The target is a hydrolase from Bacillales.

Target sequence: MKEISAGGVVYRRNGDALELLMIEDRYSKWTLAKGKKEPGETDEETALREIEEETGVRGRIIAKLETVHYRYFHPKHGDVDKEVHYYLVEARSDDVTPQLSEITKAVWLPVNKAWQLQKEEGYDNNRSVIWKALNRLGVQPS

Starting nanobody, numbered sequentially along the chain: QVQLVESGGGLVQAGGSLRLSCAASGSTFDIVVMGWYRQAPGKQRELVAAIFRRGSTMYADSVKGRFTLSRDNAKNTVYLQMNSLKPEDTAVYYCNVEAPRTYWGQGTQVTVSS

Predicted starting complex, target first:
Amino acid sequence: MKEISAGGVVYRRNGDALELLMIEDRYSKWTLAKGKKEPGETDEETALREIEEETGVRGRIIAKLETVHYRYFHPKHGDVDKEVHYYLVEARSDDVTPQLSEITKAVWLPVNKAWQLQKEEGYDNNRSVIWKALNRLGVQPS
Amino acid sequence: QVQLVESGGGLVQAGGSLRLSCAASGSTFDIVVMGWYRQAPGKQRELVAAIFRRGSTMYADSVKGRFTLSRDNAKNTVYLQMNSLKPEDTAVYYCNVEAPRTYWGQGTQVTVSS
Repeated sequence: MKEISAGGVVYRRNGDALELLMIEDRYSKWTLAKGKKEPGETDEETALREIEEETGVRGRIIAKLETVHYRYFHPKHGDVDKEVHYYLVEARSDDVTPQLSEITKAVWLPVNKAWQLQKEEGYDNNRSVIWKALNRLGVQPS
Repeated sequence: QVQLVESGGGLVQAGGSLRLSCAASGSTFDIVVMGWYRQAPGKQRELVAAIFRRGSTMYADSVKGRFTLSRDNAKNTVYLQMNSLKPEDTAVYYCNVEAPRTYWGQGTQVTVSS
């Protein structure tokens, strides 16, 4: 089974601080907002819709970051070949309302804290996506 | 909403120690990161140390090996043990919490004399 999803690294400026929107999934891993493409959508439309549905944050596409490919097992569908299109997204609203059916938390973190959280508690395949986002934002993560 | 209560600042001689504490109350379940920033006169506010829910930590390079951040999860309190203090550590220290919103303490002065 093949599954196409889209999502993004959502950023904002809060005073002098540059922040990323990080979410915790129900497996207690820190990750990026994403979800399945619907019929008639572009990948960019999917990313913005899923970000808003999962976090309440409205956004604007800035750039394509990466397409990530992986496989996982689904109890109902068996083996799934997944493709996720990740974008850099500028936040157009600040308030966070996590969709608790999908995620447990959504939080704005300064980029240094977001990077540390990703390294320590995130999925390996999101690391390059966040790294590319930070580089596009002029940040050199250590 | 989260409320922060800071304590432990003061005046100390170079080479001395201080322990800062910051207790969080209110909607503490949503806290992801707790820690400390500092701001010296004429400088930008900088991260000193932070601790994540699962215990990983970050430290500014200038304080590594001298400062230790720890957390009492039952009290939602973080402690910054500041050893081998230098005059350049003189600053206002602010407790900081990352949750759905960012929260800041009122600040506590640390002054390290020569």

All structures and binding effects described here were computed, and none was measured.

In the F29W/R53H/M58L variant, the binder's predicted hold on the target was much weaker. In the starting design, binder Phe29 in CDR1 hydrogen-bonded through its backbone to target Lys105, while in CDR2 Arg53 formed a salt bridge with target Glu24 and Met58 rested on target Asn112, Lys113 and Gln116. The variant could not be placed reliably. Histidine, shorter and mostly neutral, may have been unable to keep the salt bridge.

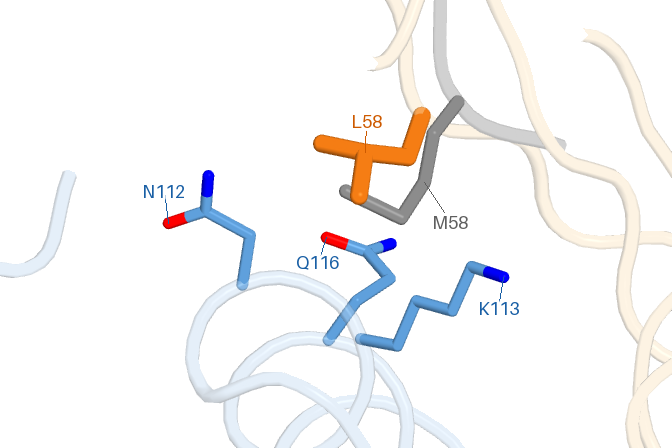
M58L near target Asn112, Lys113 and Gln116, with the old side chain gray, the new one orange and target residues blue. The close-ups each come from a single predicted structure, whose polar contacts are dashed; only those that persist from model to model count as bonds in the text.

The binder with F52E/R53P/A99S was a far weaker predicted hit than the running best, still the starting design. Binder Phe52 in CDR2 had lain against Lys113, Gln116 and Leu117 of a target helix, and Ala99 in CDR3 had only grazed target Val107 and Trp108. No dependable binding mode emerged. Glutamate put a charge in place of a greasy ring, and proline removed Arg53's charge while constraining the loop; either could have been costly.

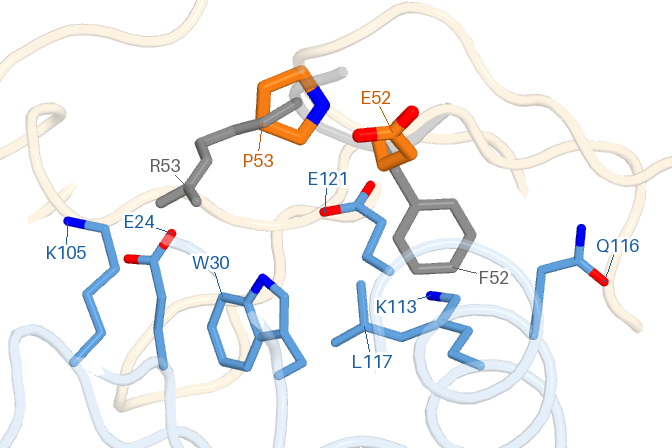
F52E/R53P laid onto the earlier pose, near target Glu24, Lys105, Lys113, Gln116 and Leu117.

Against the running best, R53N/A99N was predicted to leave a much poorer binder, with no settled position on the target. Binder Arg53 had sat close to the like-charged target Lys105, but removing that possible repulsion brought no net benefit. Neutral asparagine could not reproduce the salt bridge to target Glu24, a likely cost, although the larger side chain at binder position 99 may have contributed.

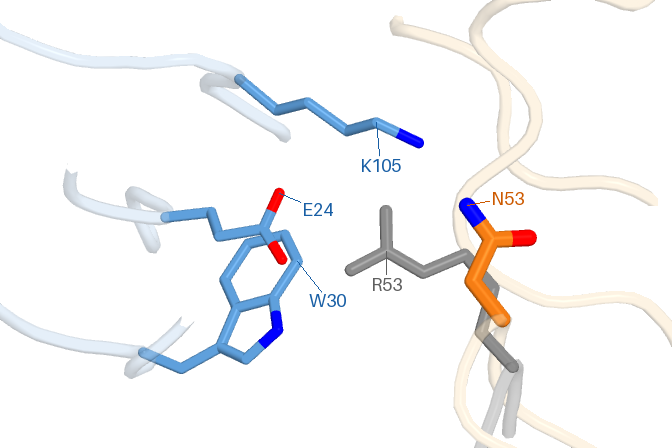
R53N beside target Glu24, Trp30 and Lys105.

The way I read the prediction, F29D/F52T/P100Y was a large loss for binding. Binder Pro100 in CDR3 had only brushed target Ala106 and Val107, and Phe29's hydrogen bond had come from its backbone. With the variant's placement uncertain, my main suspect was binder Thr52, probably too small to cover the helix surface that phenylalanine had occupied.

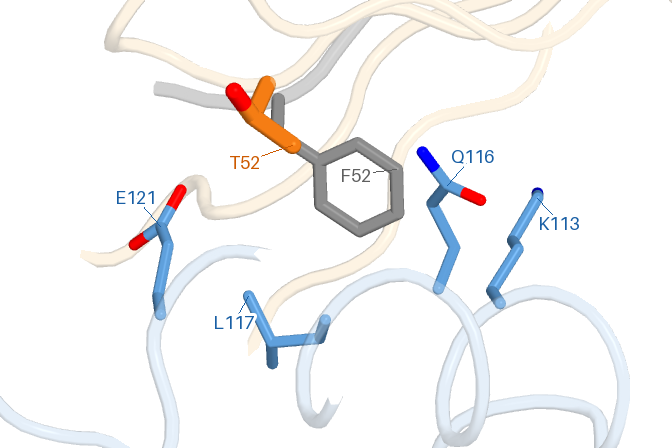
F52T laid onto the earlier pose, facing target Lys113, Gln116, Leu117 and Glu121.

For R53N/S56D/E98P, the computed effect was strongly unfavorable for binding. Binder Glu98 in CDR3 had leaned on target Leu109 and Pro110 and formed a salt bridge with target Lys113, while binder Ser56 in CDR2 had touched target Glu120. The variant found no convincing fit. It removed the charges behind salt bridges on both loops and put an acid where it would face another acid, so several explanations were plausible.

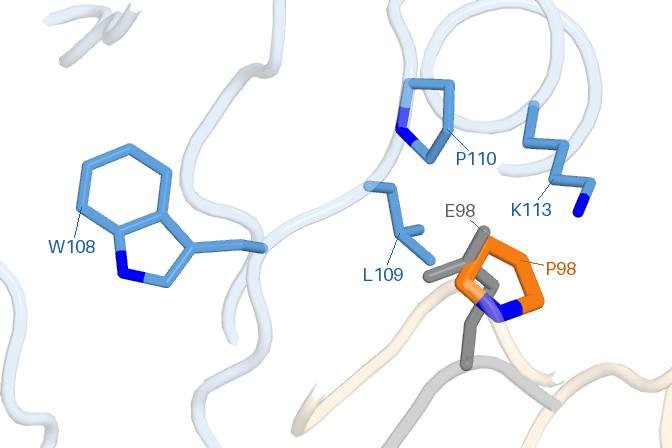
E98P laid onto the earlier pose, beside target Trp108, Leu109, Pro110 and Lys113.

In the E98A/A99G variant, the modelled hold on the target was much weaker, and its position was unresolved. Alanine could not replace binder Glu98's pairing with target Lys113, and the neighboring glycine may have loosened CDR3. Since CDR2 was unchanged, the result suggested that this short stretch of CDR3 mattered in its own right.

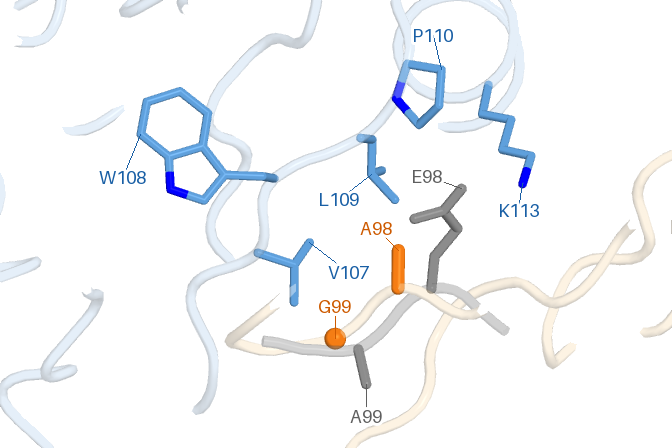
E98A/A99G near target Val107, Trp108, Leu109, Pro110 and Lys113.

The binder with F29M/S56Q came out as a far weaker hit than the running best in the prediction. No trustworthy complex was obtained. Glutamine may have been too long for the spot where binder Ser56 met target Glu120. Methionine could in principle have kept the backbone bond to target Lys105, though losing binder Phe29's ring might have reshaped CDR1.

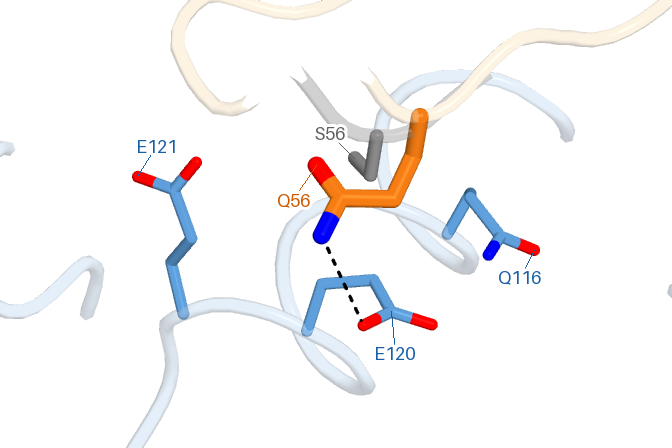
S56Q beside target Gln116, Glu120 and Glu121.

Against the running best, F29M/S56T/T57I was expected to leave a much poorer binder. Binder Thr57 had made only glancing contact with target Gln116, and threonine at 56 kept serine's hydroxyl, yet the variant had no reliable placement. The old contacts did not explain so large a drop. F29M was shared with the previous variant but was not isolated in either.

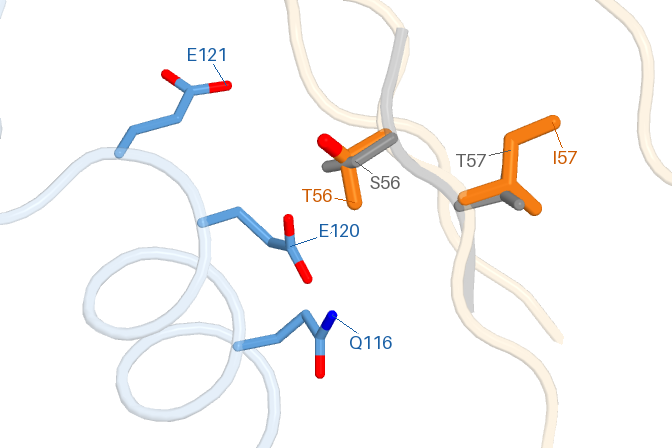
S56T/T57I near target Gln116, Glu120 and Glu121.

As I read the prediction, M58L/E98D was a gain for binding, and it became the running best. Binder Asp98 kept the salt bridge to target Lys113 and the contact with Leu109, giving up Pro110. Binder Leu58 rested on target Asn112 and Gln116 but no longer on Lys113. Elsewhere, binder Thr57 gained a backbone hydrogen bond to target Gln116, and binder Val32 lost contact with target Val107. Both mutations preserved their chemistry with less reach and flexibility, which may have let the binder sit closer to the helix. Neither could be credited alone.

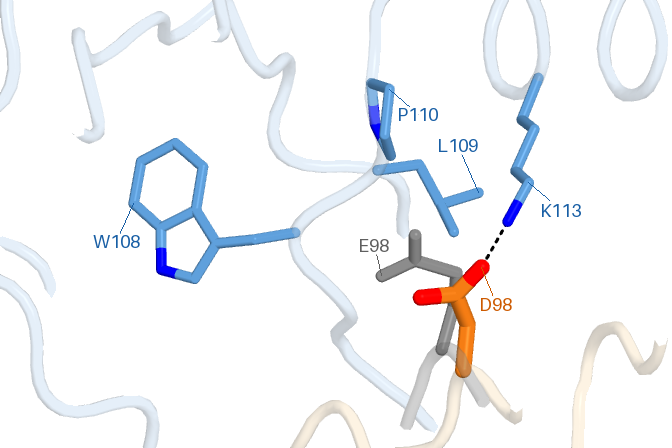
E98D beside target Trp108, Leu109, Pro110 and Lys113.

For R53E/R54P/S56T, made on the new running best, the predicted effect was heavily unfavorable for binding. Binder Arg53 had still paired with target Glu24, and Arg54 had lain against target Glu121. The variant did not dock convincingly. Stripping both positive charges from CDR2 and adding a negative one probably suited this largely acidic patch badly, and proline may also have distorted the loop.

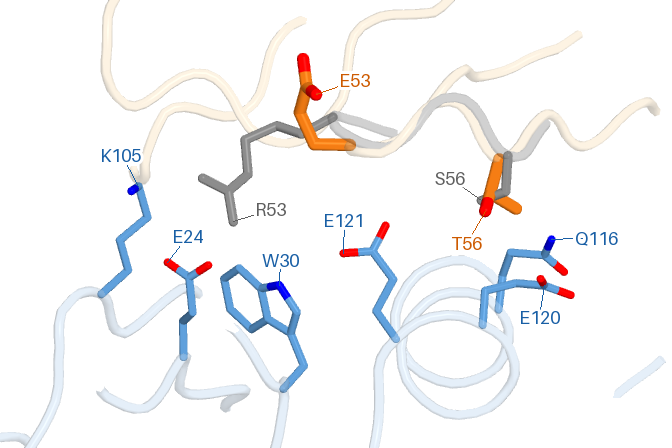
R53E/S56T laid onto the earlier pose, near target Glu24, Lys105, Glu120 and Glu121.

In the V32I/S56K/A99L variant, the predicted hold was far weaker. Binder Val32 in CDR1 had rested on target Trp30, Ser56 on target Glu120, and Ala99 lightly on target Val107. Lysine might have seemed a good partner for Glu120, but no clear binding mode remained. Every mutation added bulk, so crowding was a reasonable guess.

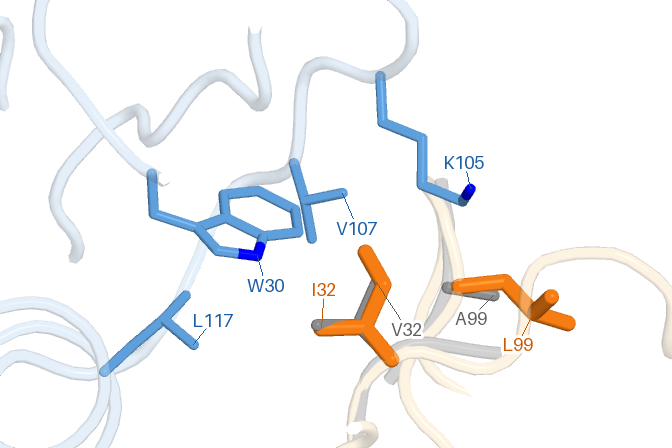
V32I/A99L laid onto the earlier pose, near target Trp30, Lys105, Val107 and Leu117.

The binder with F29V/R53D/R54K was a much weaker computed hit than the running best. It did dock, in a shifted position. Binder Asp53 paired with target Lys105, binder Lys54 moved from target Glu121 to take over the salt bridge with Glu24, and binder Val29 skimmed Lys105 as phenylalanine had. However, the hydrogen bonds from binder framework residue Tyr37 to target Lys113 and from binder Thr57 to target Gln116 disappeared. Tidier local charge pairing apparently came at the expense of the grip on the helix.

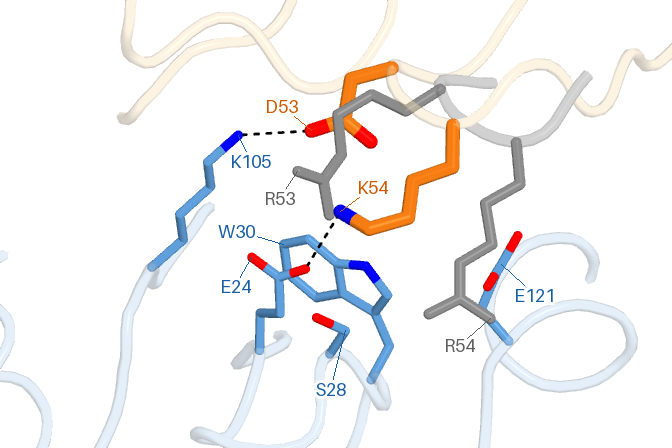
R53D/R54K among target Glu24, Ser28, Trp30, Lys105 and Glu121.

Against the running best, R54K/P100A/R101K was predicted to leave a better binder, and all three mutations were carried forward. With Arg53 in place, binder Lys54 kept the contact with target Glu121 and added a hydrogen bond to the backbone of target Ser28. Binder Ala100 lost proline's faint contact with target Ala106 and Val107, and position 101 made no lasting contact before or after. Lysine's new bond was the most visible explanation, but an indirect effect through CDR3 remained possible.

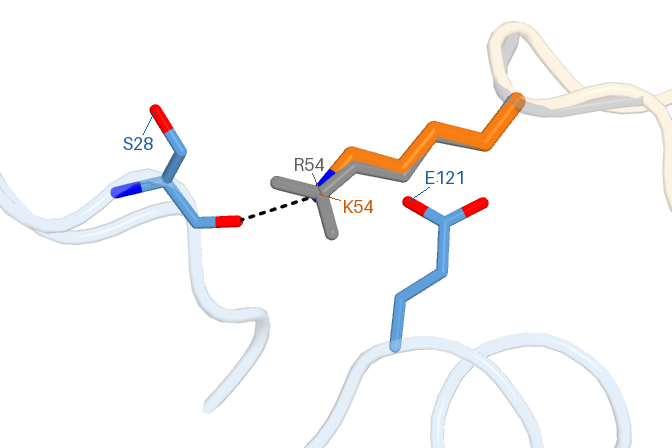
R54K beside target Ser28 and Glu121.

To my eye, the prediction made F52Y/S56T a large loss for binding. Binder Tyr52 kept the ring's contacts with target Lys113, Gln116 and Leu117 and added a hydrogen bond to the Lys113 backbone, while binder Thr56 still touched target Glu120. Yet binder Tyr37, Gln44 and Thr57 lost their hydrogen bonds to target Lys113, Asp16 and Gln116, respectively. Accommodating the extra hydroxyl or methyl group may have strained the wider interface.

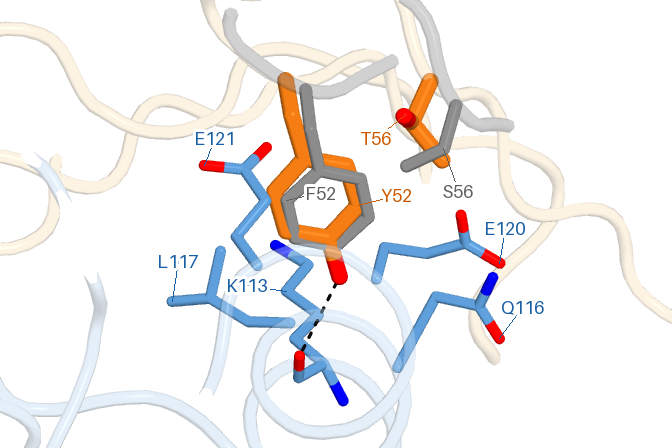
F52Y/S56T against target Lys113, Gln116, Leu117, Glu120 and Glu121.

For F52I/S56E, the modelled effect was very unfavorable for binding, and no credible placement was found. Isoleucine kept binder position 52 hydrophobic but lacked the flat ring that had covered the target helix. Glutamate at binder position 56 brought both length and a like charge toward target Glu120. Either could have accounted for the drop.

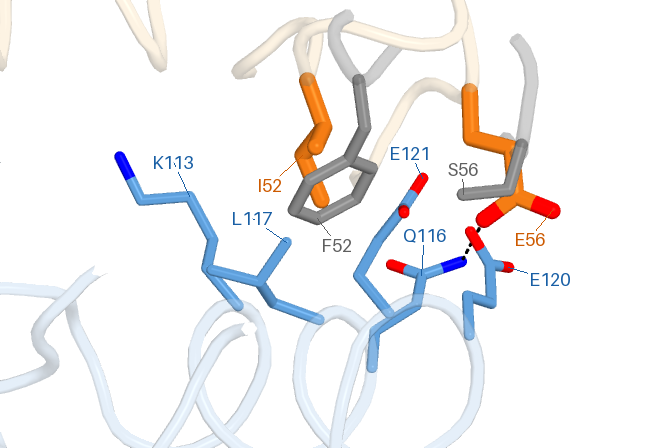
F52I/S56E near target Lys113, Gln116, Leu117, Glu120 and Glu121.

In the M34R/F52Y/A100P variant, the computed hold on the target was much weaker. Binder positions 34 and 100 had no persistent target contact before or after. Binder Tyr52 again bonded to the backbone of target Lys113, and binder Tyr37 again lost its bond to that residue. The repetition, this time with Ser56 intact, pointed toward the tyrosine, although arginine at the normally buried position 34 could also have disturbed the nanobody's fold.

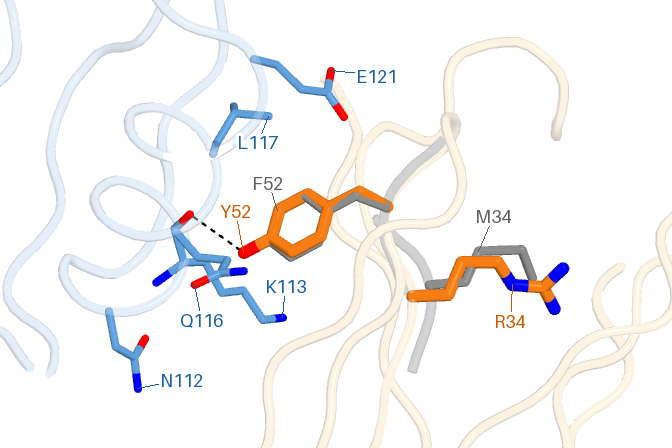
M34R/F52Y with target Asn112, Lys113, Gln116, Leu117 and Glu121.

The binder with F52L/L58F/D98S was a far weaker predicted hit than the running best and could not be positioned with confidence. In the running best, binder Phe52, Leu58 and Asp98 all met target Lys113. Exchanging the ring and the leucine reshaped the surface facing the helix, and serine removed the salt bridge, so the variant probably undermined that site from several sides.

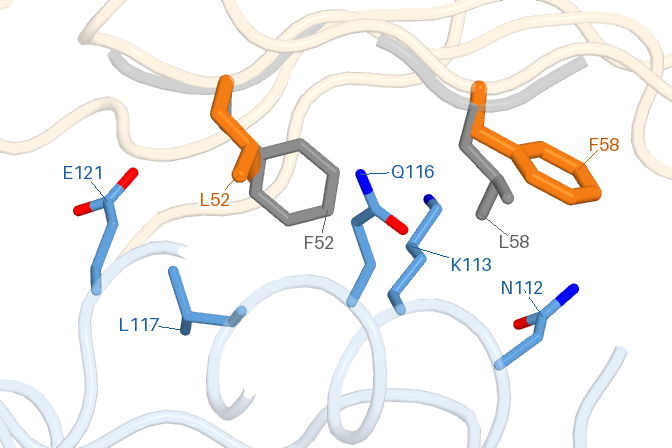
F52L/L58F laid onto the earlier pose, near target Asn112, Lys113, Gln116, Leu117 and Glu121.

The best design overall carried R54K/M58L/E98D/P100A/R101K. It was predicted to bind far better than the start, with a confidently modelled interface.

Final sequence: QVQLVESGGGLVQAGGSLRLSCAASGSTFDIVVMGWYRQAPGKQRELVAAIFRKGSTLYADSVKGRFTLSRDNAKNTVYLQMNSLKPEDTAVYYCNVDAAKTYWGQGTQVTVSS

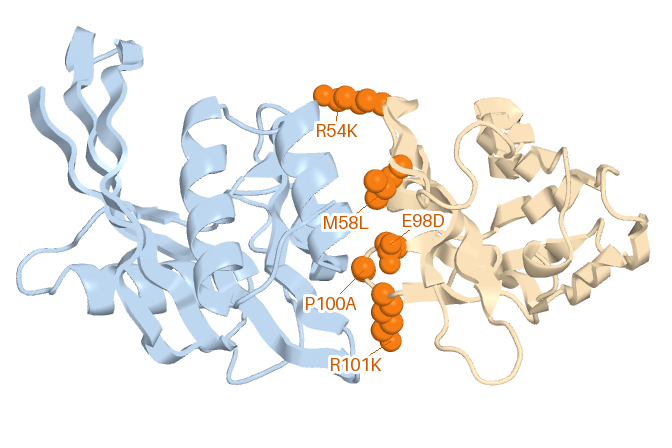
The whole final complex, with the target pale blue, the binder pale orange and side chains that differ from the start as orange spheres.

The predictions favored a binder built around target Lys113. Binder Val33 and Leu58 lay against it, Tyr37 and Asn96 hydrogen-bonded to it, and an acid at 98, aspartate in the best design, paired with its charge. Along the same helix, they favored phenylalanine at binder position 52, small Ser56 against target Glu120, and a backbone bond from binder Thr57 to target Gln116. On the neighboring strands, the preferred arrangement had binder Arg53 paired with target Glu24, binder Lys54 reaching target Ser28 and Glu121, binder Asp30 paired with target Lys105, and compact binder Val32 on target Trp30. Binder Gln44 added a framework bond to target Asp16.

The predictions disfavored variants that removed the acid at binder position 98 or replaced Phe29, Phe52, Arg53, Ser56 or Ala99, though these mutations always came in combinations and their individual costs remained uncertain. Overall, they favored conservative changes that kept charge and hydrophobic character, and went against new bonds gained while the link from binder Tyr37 to target Lys113 was lost.